The target was the ferredoxin-type protein NapF from Kistimonas, possibly just one domain of it.

Target sequence: MSQEELASPARRAFFRRFALKEETIEIPESDSPRPPWARNNREFLALCDSCHMCIDACPERILRASDESHAALQGKPVLNIDYGYCTFCAECVSVCPTGALDSQKGYASLPLRPTLTTRCQAEMGMACNLCAEACSKDAITADGLSAPVIQTDSCNGCGACAFSCLSSTIKMTRISNT

Starting binder, a 72-residue minibinder: DDIYELVEEYLEEAEKEGPSEGLEALFLYLVDKIKERYENSPYFSEEEAIKHLEKLREIMEEAVEEERRRRQ

In silico complex, binder last:
């Protein structure tokens, strides 16, 4: 290919358009939370190779391969918090071979907070403080006779309170961030 | 034992002891909530559902004993 063909206006316009197109390519966002210690979304997607070692290592079995349709998201580990809770045991981090999960660059927290969706067992007349007993951060105050009071500033998003709730009144809701 | 056998056992025990009508209704509601969670949650294992039922039984036994003490 000659230098003149590469320098043509049409070829330069094509390469400029191609470069601009790449600069505006959006990085997909998962609808589901990632394991704790996951790097930010861009770094995580660049590093995670979908090896599933974190999924296999989780003793609580709360990690699953994503079934999201976007090719960049499909197969990546996501947290399913309706069925268990995170103990922050770090098994997922310890087996991650790529650093997509990293104890130095990620956080020991999840972007989830508990909400009450219906009357709880204590409100219905059977004494209960299971959520407060399950909370390792002491974020929940329960007198056993009324709805618990949740101090979300103290919560790490583990899901233990929702998991332990016999009436399924407590659900973990993803934090809305700006 | 599977979860449905345990549910049937708990229902039979509740009939024999005869907790108050309100307490019985709440117990049955909670049994149903645990069964519903097991049926609707593909990752909520039978082992975990049984553990939840066992915890409910402990709480129910304490509630029944508290009712008896109040009646005396």
């Amino acid at each position: 290919m000659s230098q003149e063909e590469l320098a043509s206006p049409a070829r330069r316009a094509f390469f400029r358009r191609f470069a601009l197109k790449e600069e505006t390519i959006e990085i997909p966002e998962s609808d589901s939370p990632r394991p704790p210690w996951a790097r930010n979304n861009r770094e995580f997607l660049a590093l995670c190779d979908s090896c599933h070692m974190c999924i296999d290592a989780c003793p609580e079995r709360i990690l699953r391969a994503s079934d999201e349709s976007h090719a960049a998201l499909q197969g990546k580990p996501v947290l399913n918090i309706d069925y268990g809770y995170c103990t922050f045991c770090a098994e997922c981090v310890s087996v991650c071979p790529t650093g997509a999960l990293d104890s130095q660059k990620g956080y020991a927290s999840l972007p989830l907070r508990p909400t009450l969706t219906t009357r709880c067992q204590a409100e219905m007349g059977m004494a209960c403080n299971l959520c407060a007993e399950a909370c390792s951060k002491d974020a929940i105050t329960a007198d056993g006779l009324s709805a618990p009071v949740i101090q979300t500033d103290s919560c790490n998003g583990c899901g233990a309170c929702a998991f332990s709730c016999l009436s399924s009144t407590i659900k973990m809701t993803r934090i809305s961030n700006t | 034992d599977d979860i449905y056998e345990l549910v049937e056992e708990y229902l039979e025990e509740a009939e024999k002891e005869g907790p108050s009508e309100g307490l019985e209704a709440l117990f049955l509601y909670l049994v149903d909530k645990i069964k519903e969670r097991y049926e609707n949650s593909p990752y909520f294992s039978e082992e975990e559902a049984i553990k939840h039922l066992e915890k409910l039984r402990e709480i129910m036994e304490e509630a029944v004993e508290e009712e008896r003490r109040r009646r005396q």

The site included target Q121, M124, G125, M126, A127, C128 and L130, a stretch from A162 to S168, and R64, N80 and Y83. Binder helix 2 presented L23, L26, Y29, L30, K33 and R37, a loop added S41, Y43 and F44, and helix 3 supplied E48, H52, K55, L56 and I59. Below, residues numbered above 72 always belong to the target.

All structures and shifts in binding described here were computed, not measured. Each variant was built on, and compared with, the best design up to that point, called the reference.

The first variant, R37V with S45D and H52S, amounted to a large downgrade in predicted binding. No reliable complex emerged. Binder R37 had hydrogen-bonded to the backbone of target D82 and F163, and H52 to that of F163, while S45 had no lasting contact. Valine cannot make such side-chain bonds and serine has little reach, which plausibly left this end of the site unanchored.

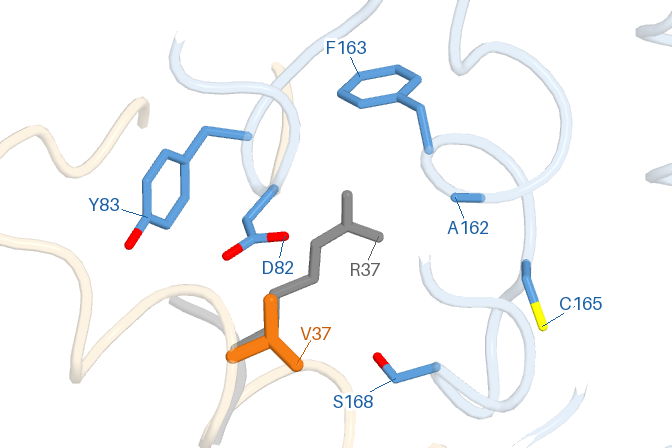
R37V, overlaid on the earlier pose near target D82 and F163, with the old side chain gray, the new one orange and target residues blue. Each close-up shows one of several predicted models, with close polar atoms joined by dashes; the text follows the consensus of the predictions, so the two can differ.

L26M with L56F and A63W was likely very detrimental to binding, relative to the reference. The model could not place this binder with confidence. Binder L26 had rested on target M124, G125 and M126, L56 on L166, and A63 had only grazed M126. Two new aromatic rings may have crowded the interface, though no change was tested separately.

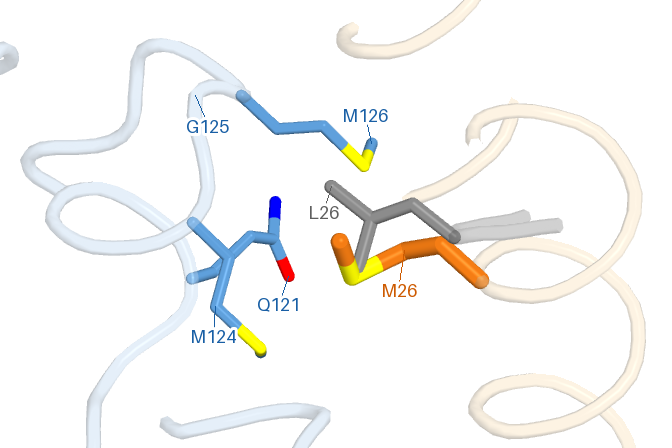
L26M beside target Q121, M124, G125 and M126.

In the modelled complex, L26V bound more favorably than the reference. Valine kept target M124 and M126 but gave up G125, and binder Y43 lost target N80. Fewer contacts hardly explain a gain, but a compact hydrophobic side chain may have fitted better between the methionines. L26V was carried forward.

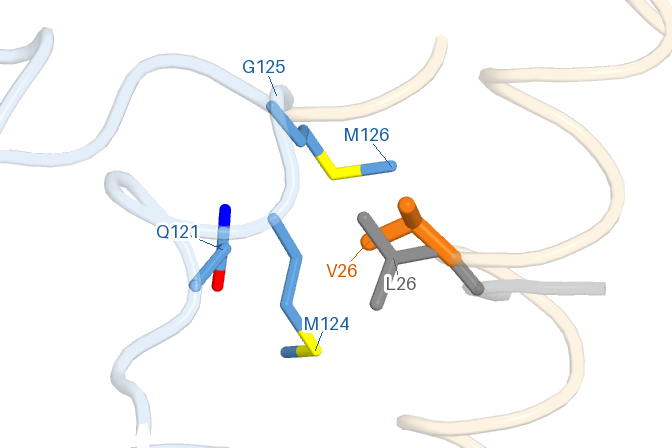
L26V with target M124, G125 and M126.

L30K with Y43F and E48I seemed, by prediction, to hurt binding badly. No dependable pose was found. Binder L30 had lain against target Q121 and S167, Y43 against Y83, and E48 against F163. Burying a lysine charge mid-interface was a plausible cost, although the lost hydroxyl and carboxylate could also have mattered.

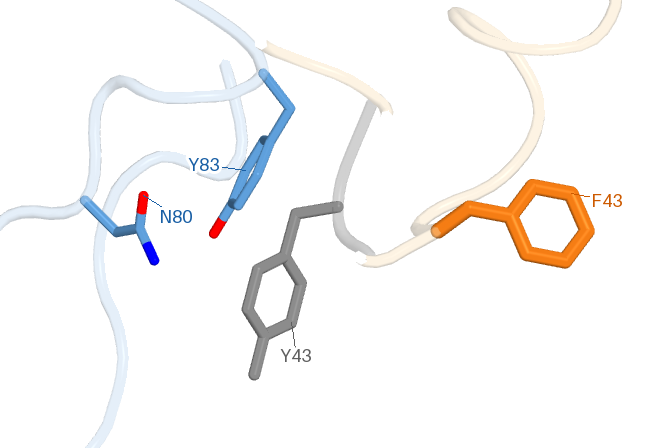
Y43F, overlaid on the earlier pose by target N80 and Y83.

R57F came out as a neutral change for predicted binding. Neither side chain engaged the target, so the new ring apparently had nothing to offer. Elsewhere, binder R37 gained a hydrogen bond to the target C165 backbone and I34 lost L166. The reference stayed.

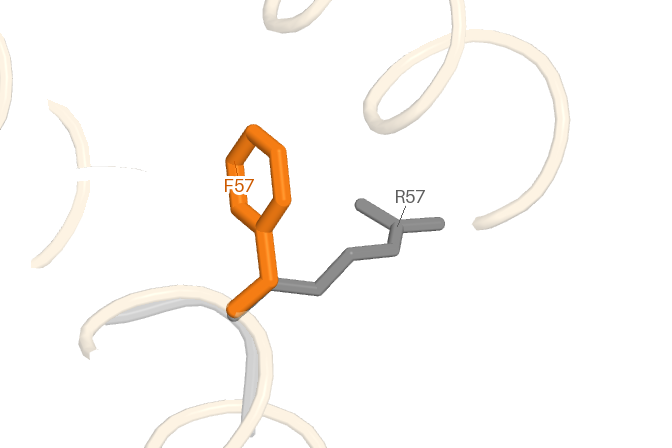
R57F, with no target residue near enough to draw.

K33Q with K51A was likely neutral for binding in the models. Glutamine lay against target S167 as lysine had, and binder position 51 made no steady contact either way, suggesting that neither positive charge was needed. Neither change was kept.

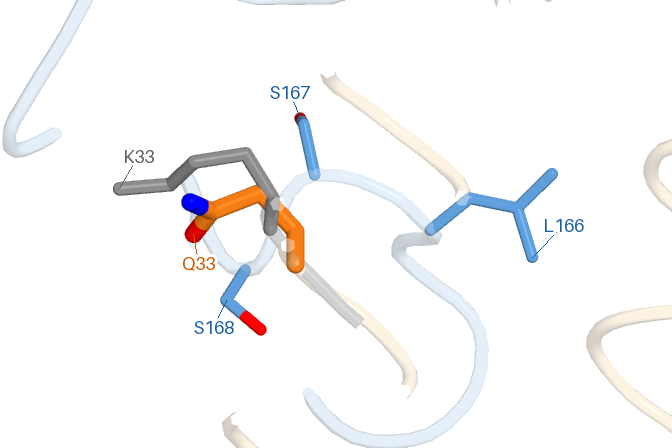
K33Q next to target L166, S167 and S168.

The variant with V26A, L30R and R37T was computed to bind far less favorably than the reference. Its placement was uncertain. Alanine offered less surface to target M124 and M126, arginine put a charge where leucine had met Q121 and S167, and threonine probably could not reach the backbone that binder R37 had bonded. Any of these could have contributed.

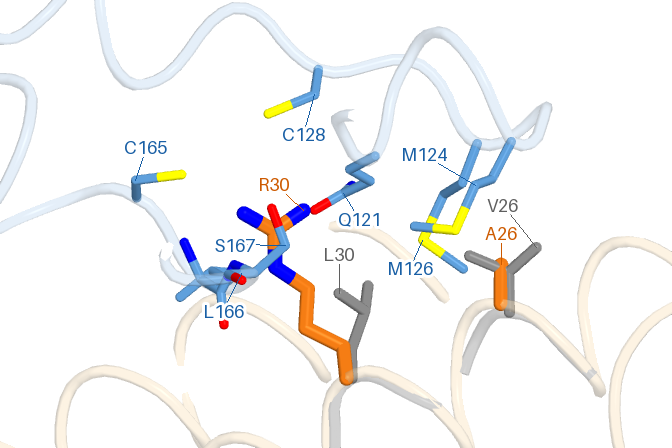
L30R and V26A, overlaid on the earlier pose near target Q121, M124, M126 and S167.

L23F with R37L appeared to do severe harm to predicted binding. It yielded no trustworthy complex. Phenylalanine added bulk where binder L23 had touched target M126. Leucine at 37 might still have covered F163, but its side chain could not hydrogen-bond to the target backbone as arginine had.

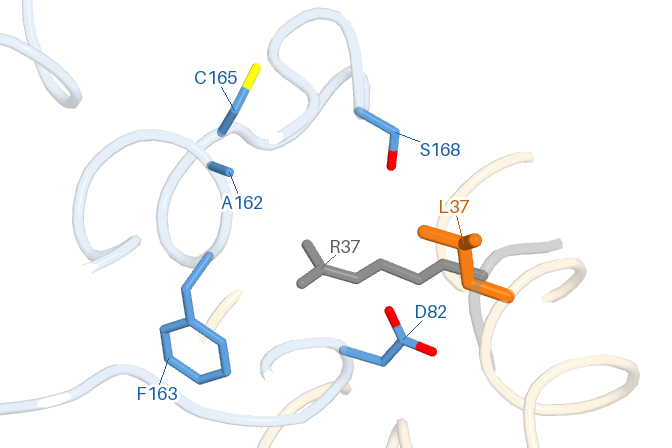
R37L, overlaid on the earlier pose near target D82 and F163.

R37Q alone was a downgrade in modelled binding. Glutamine settled against target Y83, losing the packing on F163 and the backbone bonds to D82 and F163, while binder I34 lost L166. This isolated position 37: polarity was apparently not enough without arginine's length and its guanidinium group, a good donor to backbone carbonyls.

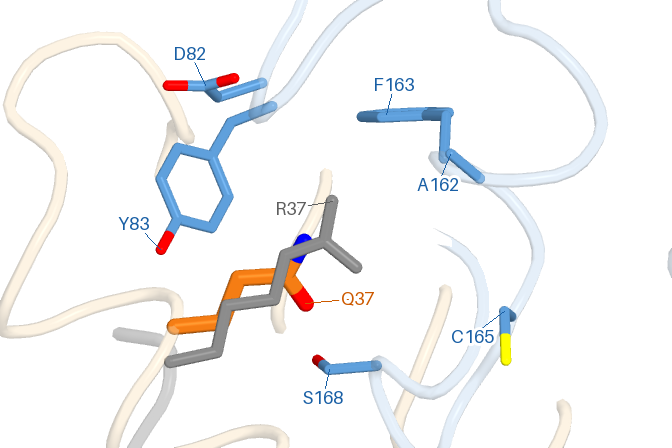
R37Q among target D82, Y83 and F163.

L30T with I59L and M60F was predicted to be beneficial relative to the reference. Binder T30 kept target S167 and traded Q121 for L166, and L59 kept L130 and traded M126 for C128. F60 packed against M126, which the old methionine had only brushed, and binder F27 and L56 now met it too. Enclosing that flexible, nonpolar side chain may have driven the gain, though the credit could not be divided. All three changes were carried forward.

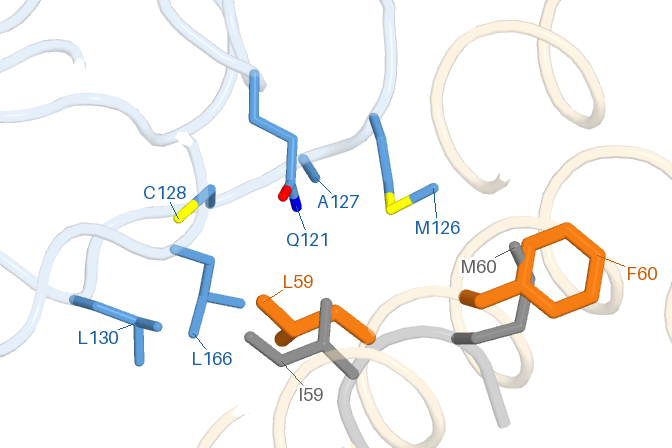
I59L and M60F with target M126, C128 and L130.

In the computed complex, V7A with A63N bound more favorably than the reference. Binder position 7, in helix 1, stayed off the target. Where A63 had scarcely reached target M126, asparagine contacted M126 and A127 and hydrogen-bonded to the A127 backbone, as a small amide is suited to do. Binder V26 and T30 also gained Q121, and F44 gained Y83. The new bond was an appealing explanation, but an indirect effect of V7A remained possible. Both changes entered the reference.

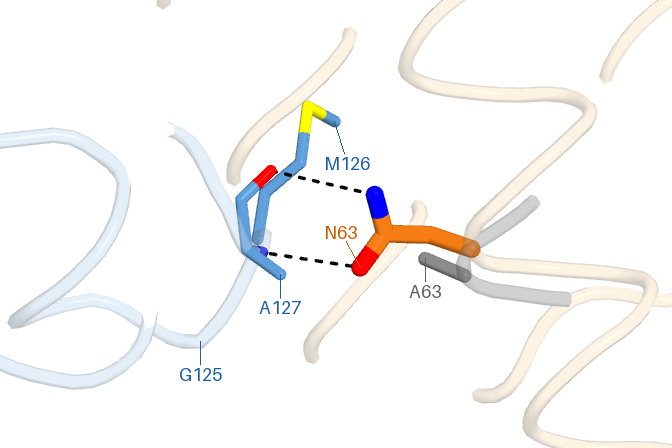
A63N beside target G125, M126 and A127.

L23A with V26P and N63D seemed to hurt modelled binding greatly. Binder A23 hardly reached target M126, and P26 kept both methionines but lost Q121, as did T30. D63 lost M126 and A127, hydrogen bond included, and merely skimmed G125. Aspartate cannot ordinarily donate a side-chain hydrogen bond, and proline may have distorted helix 2.

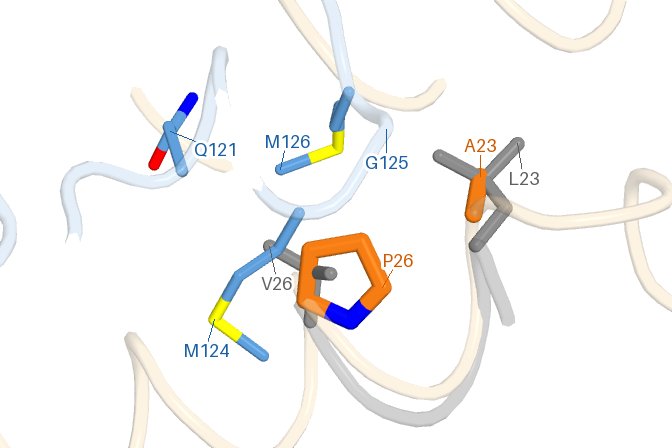
V26P and L23A near target Q121, M124 and M126.

T30L with N63A proved neutral for predicted binding. Binder T30, which in this reference hydrogen-bonded to target Q121, gave way to a leucine that lost that bond and L166 but added M126. Alanine at 63 gave up A127. Either the two hydrogen bonds were dispensable or leucine's packing made up for them. The reference was retained.

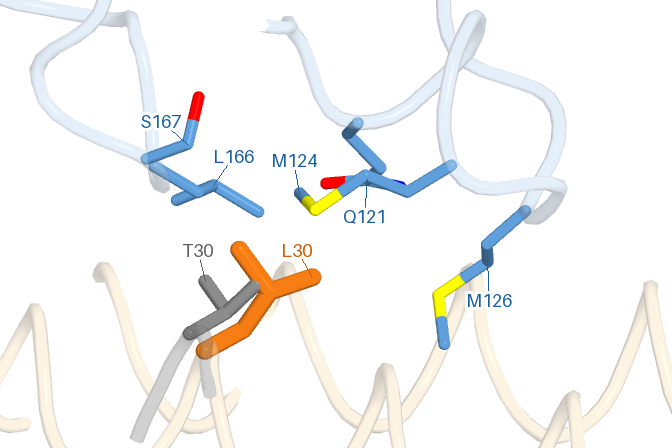
T30L with target Q121, M126, L166 and S167.

Y29W with S41I was expected to be neutral for binding, relative to the reference. Tryptophan kept target M124 and added S167, and isoleucine reached D82 where serine had no steady partner, but binder F27 lost M126. Extra contact at the rim seemed to bring no net benefit, and the pair was not adopted.

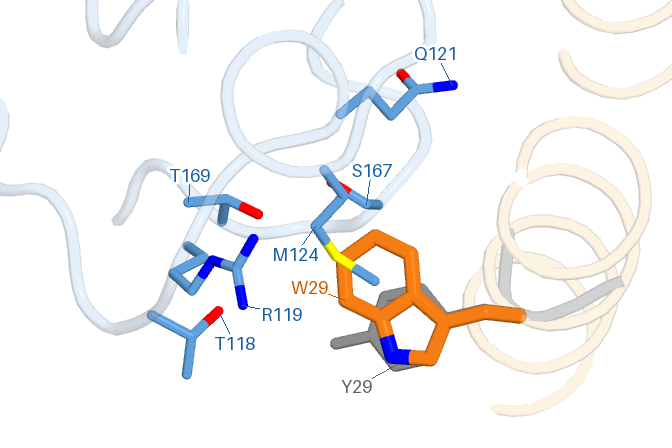
Y29W alongside target T118, M124 and S167.

As modelled, F27L with F44G bound about as favorably as the reference, which stayed in place. Binder L27 only grazed target M126, and G44 all but let go of Y83. Both rings had made contacts, yet neither appeared essential.

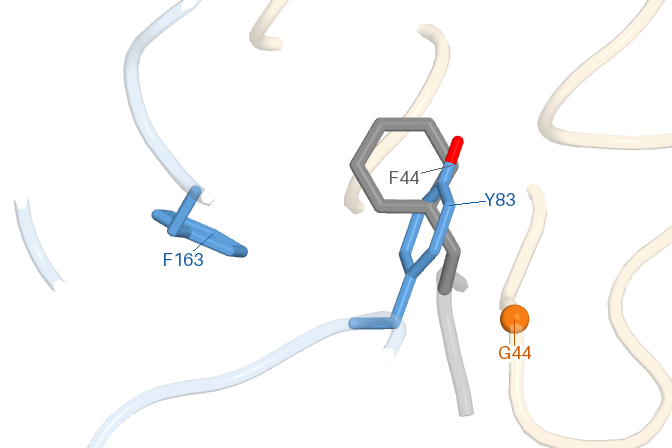
F44G near target Y83 and F163.

L23E seemed to hurt binding in the predictions. Glutamate barely reached target M126, and binder F27, T30 and I34 lost M126, Q121 and L166 respectively. A carboxylate is a poor partner for methionine, and the wider losses suggested that L23 helped seat helix 2.

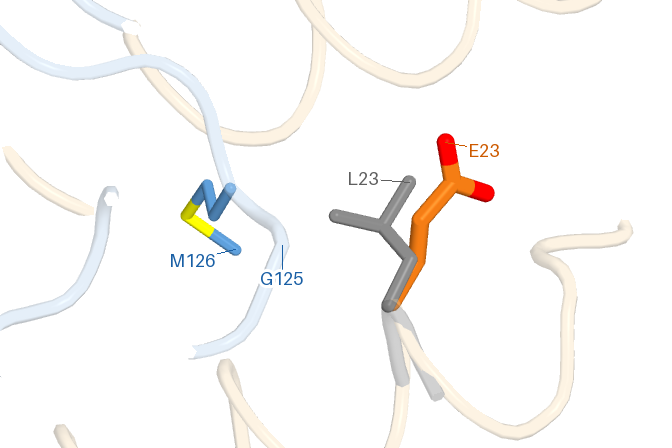
L23E by target G125 and M126.

L56R was a large downgrade in computed binding. Arginine still touched target M126 and L166 and even added a hydrogen bond to Q121, but binder F27 lost M126, and T30 and I34 lost L166. One bond probably could not repay the cost of burying a charge between hydrophobic side chains.

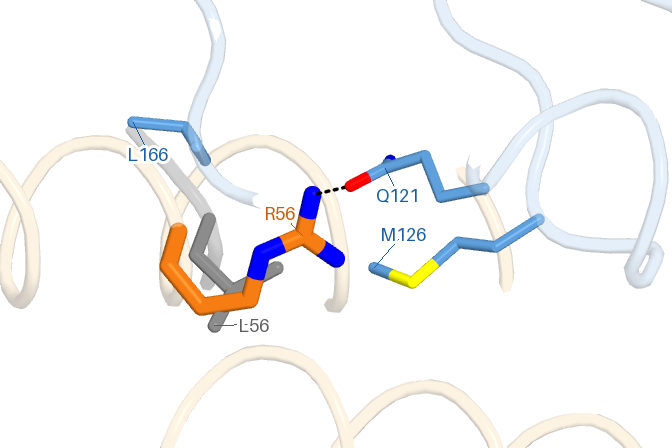
L56R with target Q121, M126 and L166.

F27Y with N63A was likely neutral for binding, by the models' account. Both new side chains only brushed target M126, the A127 hydrogen bond disappeared, and binder V26 and T30 lost Q121. This cast further doubt on that bond as the source of the gain from V7A with A63N. Neither change was kept.

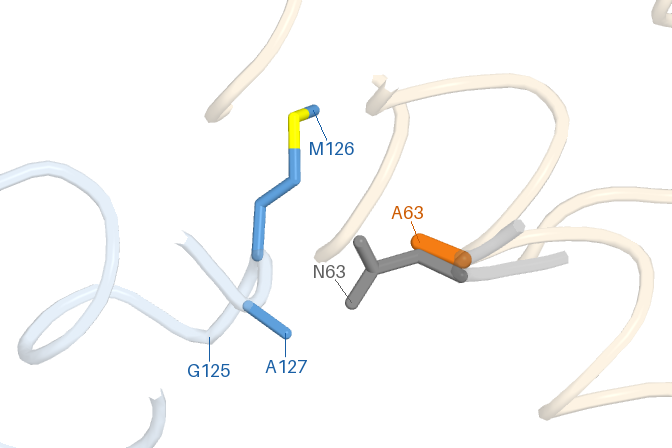
N63A beside target G125, M126 and A127.

The best design overall carried V7A, L26V, L30T, I59L, M60F and A63N. It was predicted to bind far better than the starting design, with a confidently modelled interface.

Final sequence: DDIYELAEEYLEEAEKEGPSEGLEAVFLYTVDKIKERYENSPYFSEEEAIKHLEKLRELFEENVEEERRRRQ

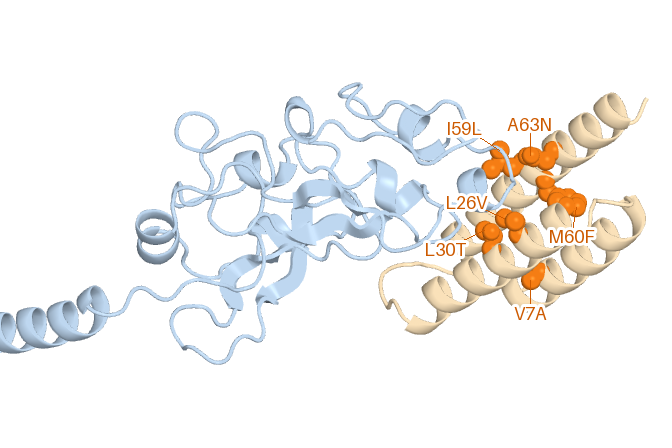
The final complex, with the target pale blue, the binder pale orange and side chains that differ from the start as orange spheres.

For this target, the predictions favored a nonpolar enclosure around M126 and L166, built from binder L23, V26, I34, L56, L59 and F60. Compact valine suited position 26, and uncharged threonine or leucine suited 30. At the other end, they favored arginine at 37 for bonding to the target F163 backbone. H52 bonded there too, though it was never changed alone. Position 63 accepted asparagine or alanine, and 27, 29, 33, 41, 44, 51 and 57 tolerated the replacements tried.

The clearest things to avoid were glutamate at 23, arginine at 56 and a shorter side chain at 37. Positive charge at 30, proline at 26, aspartate at 63 and large rings at 23, 56 or 63 were also suspect, but appeared only in combinations with poor predicted binding.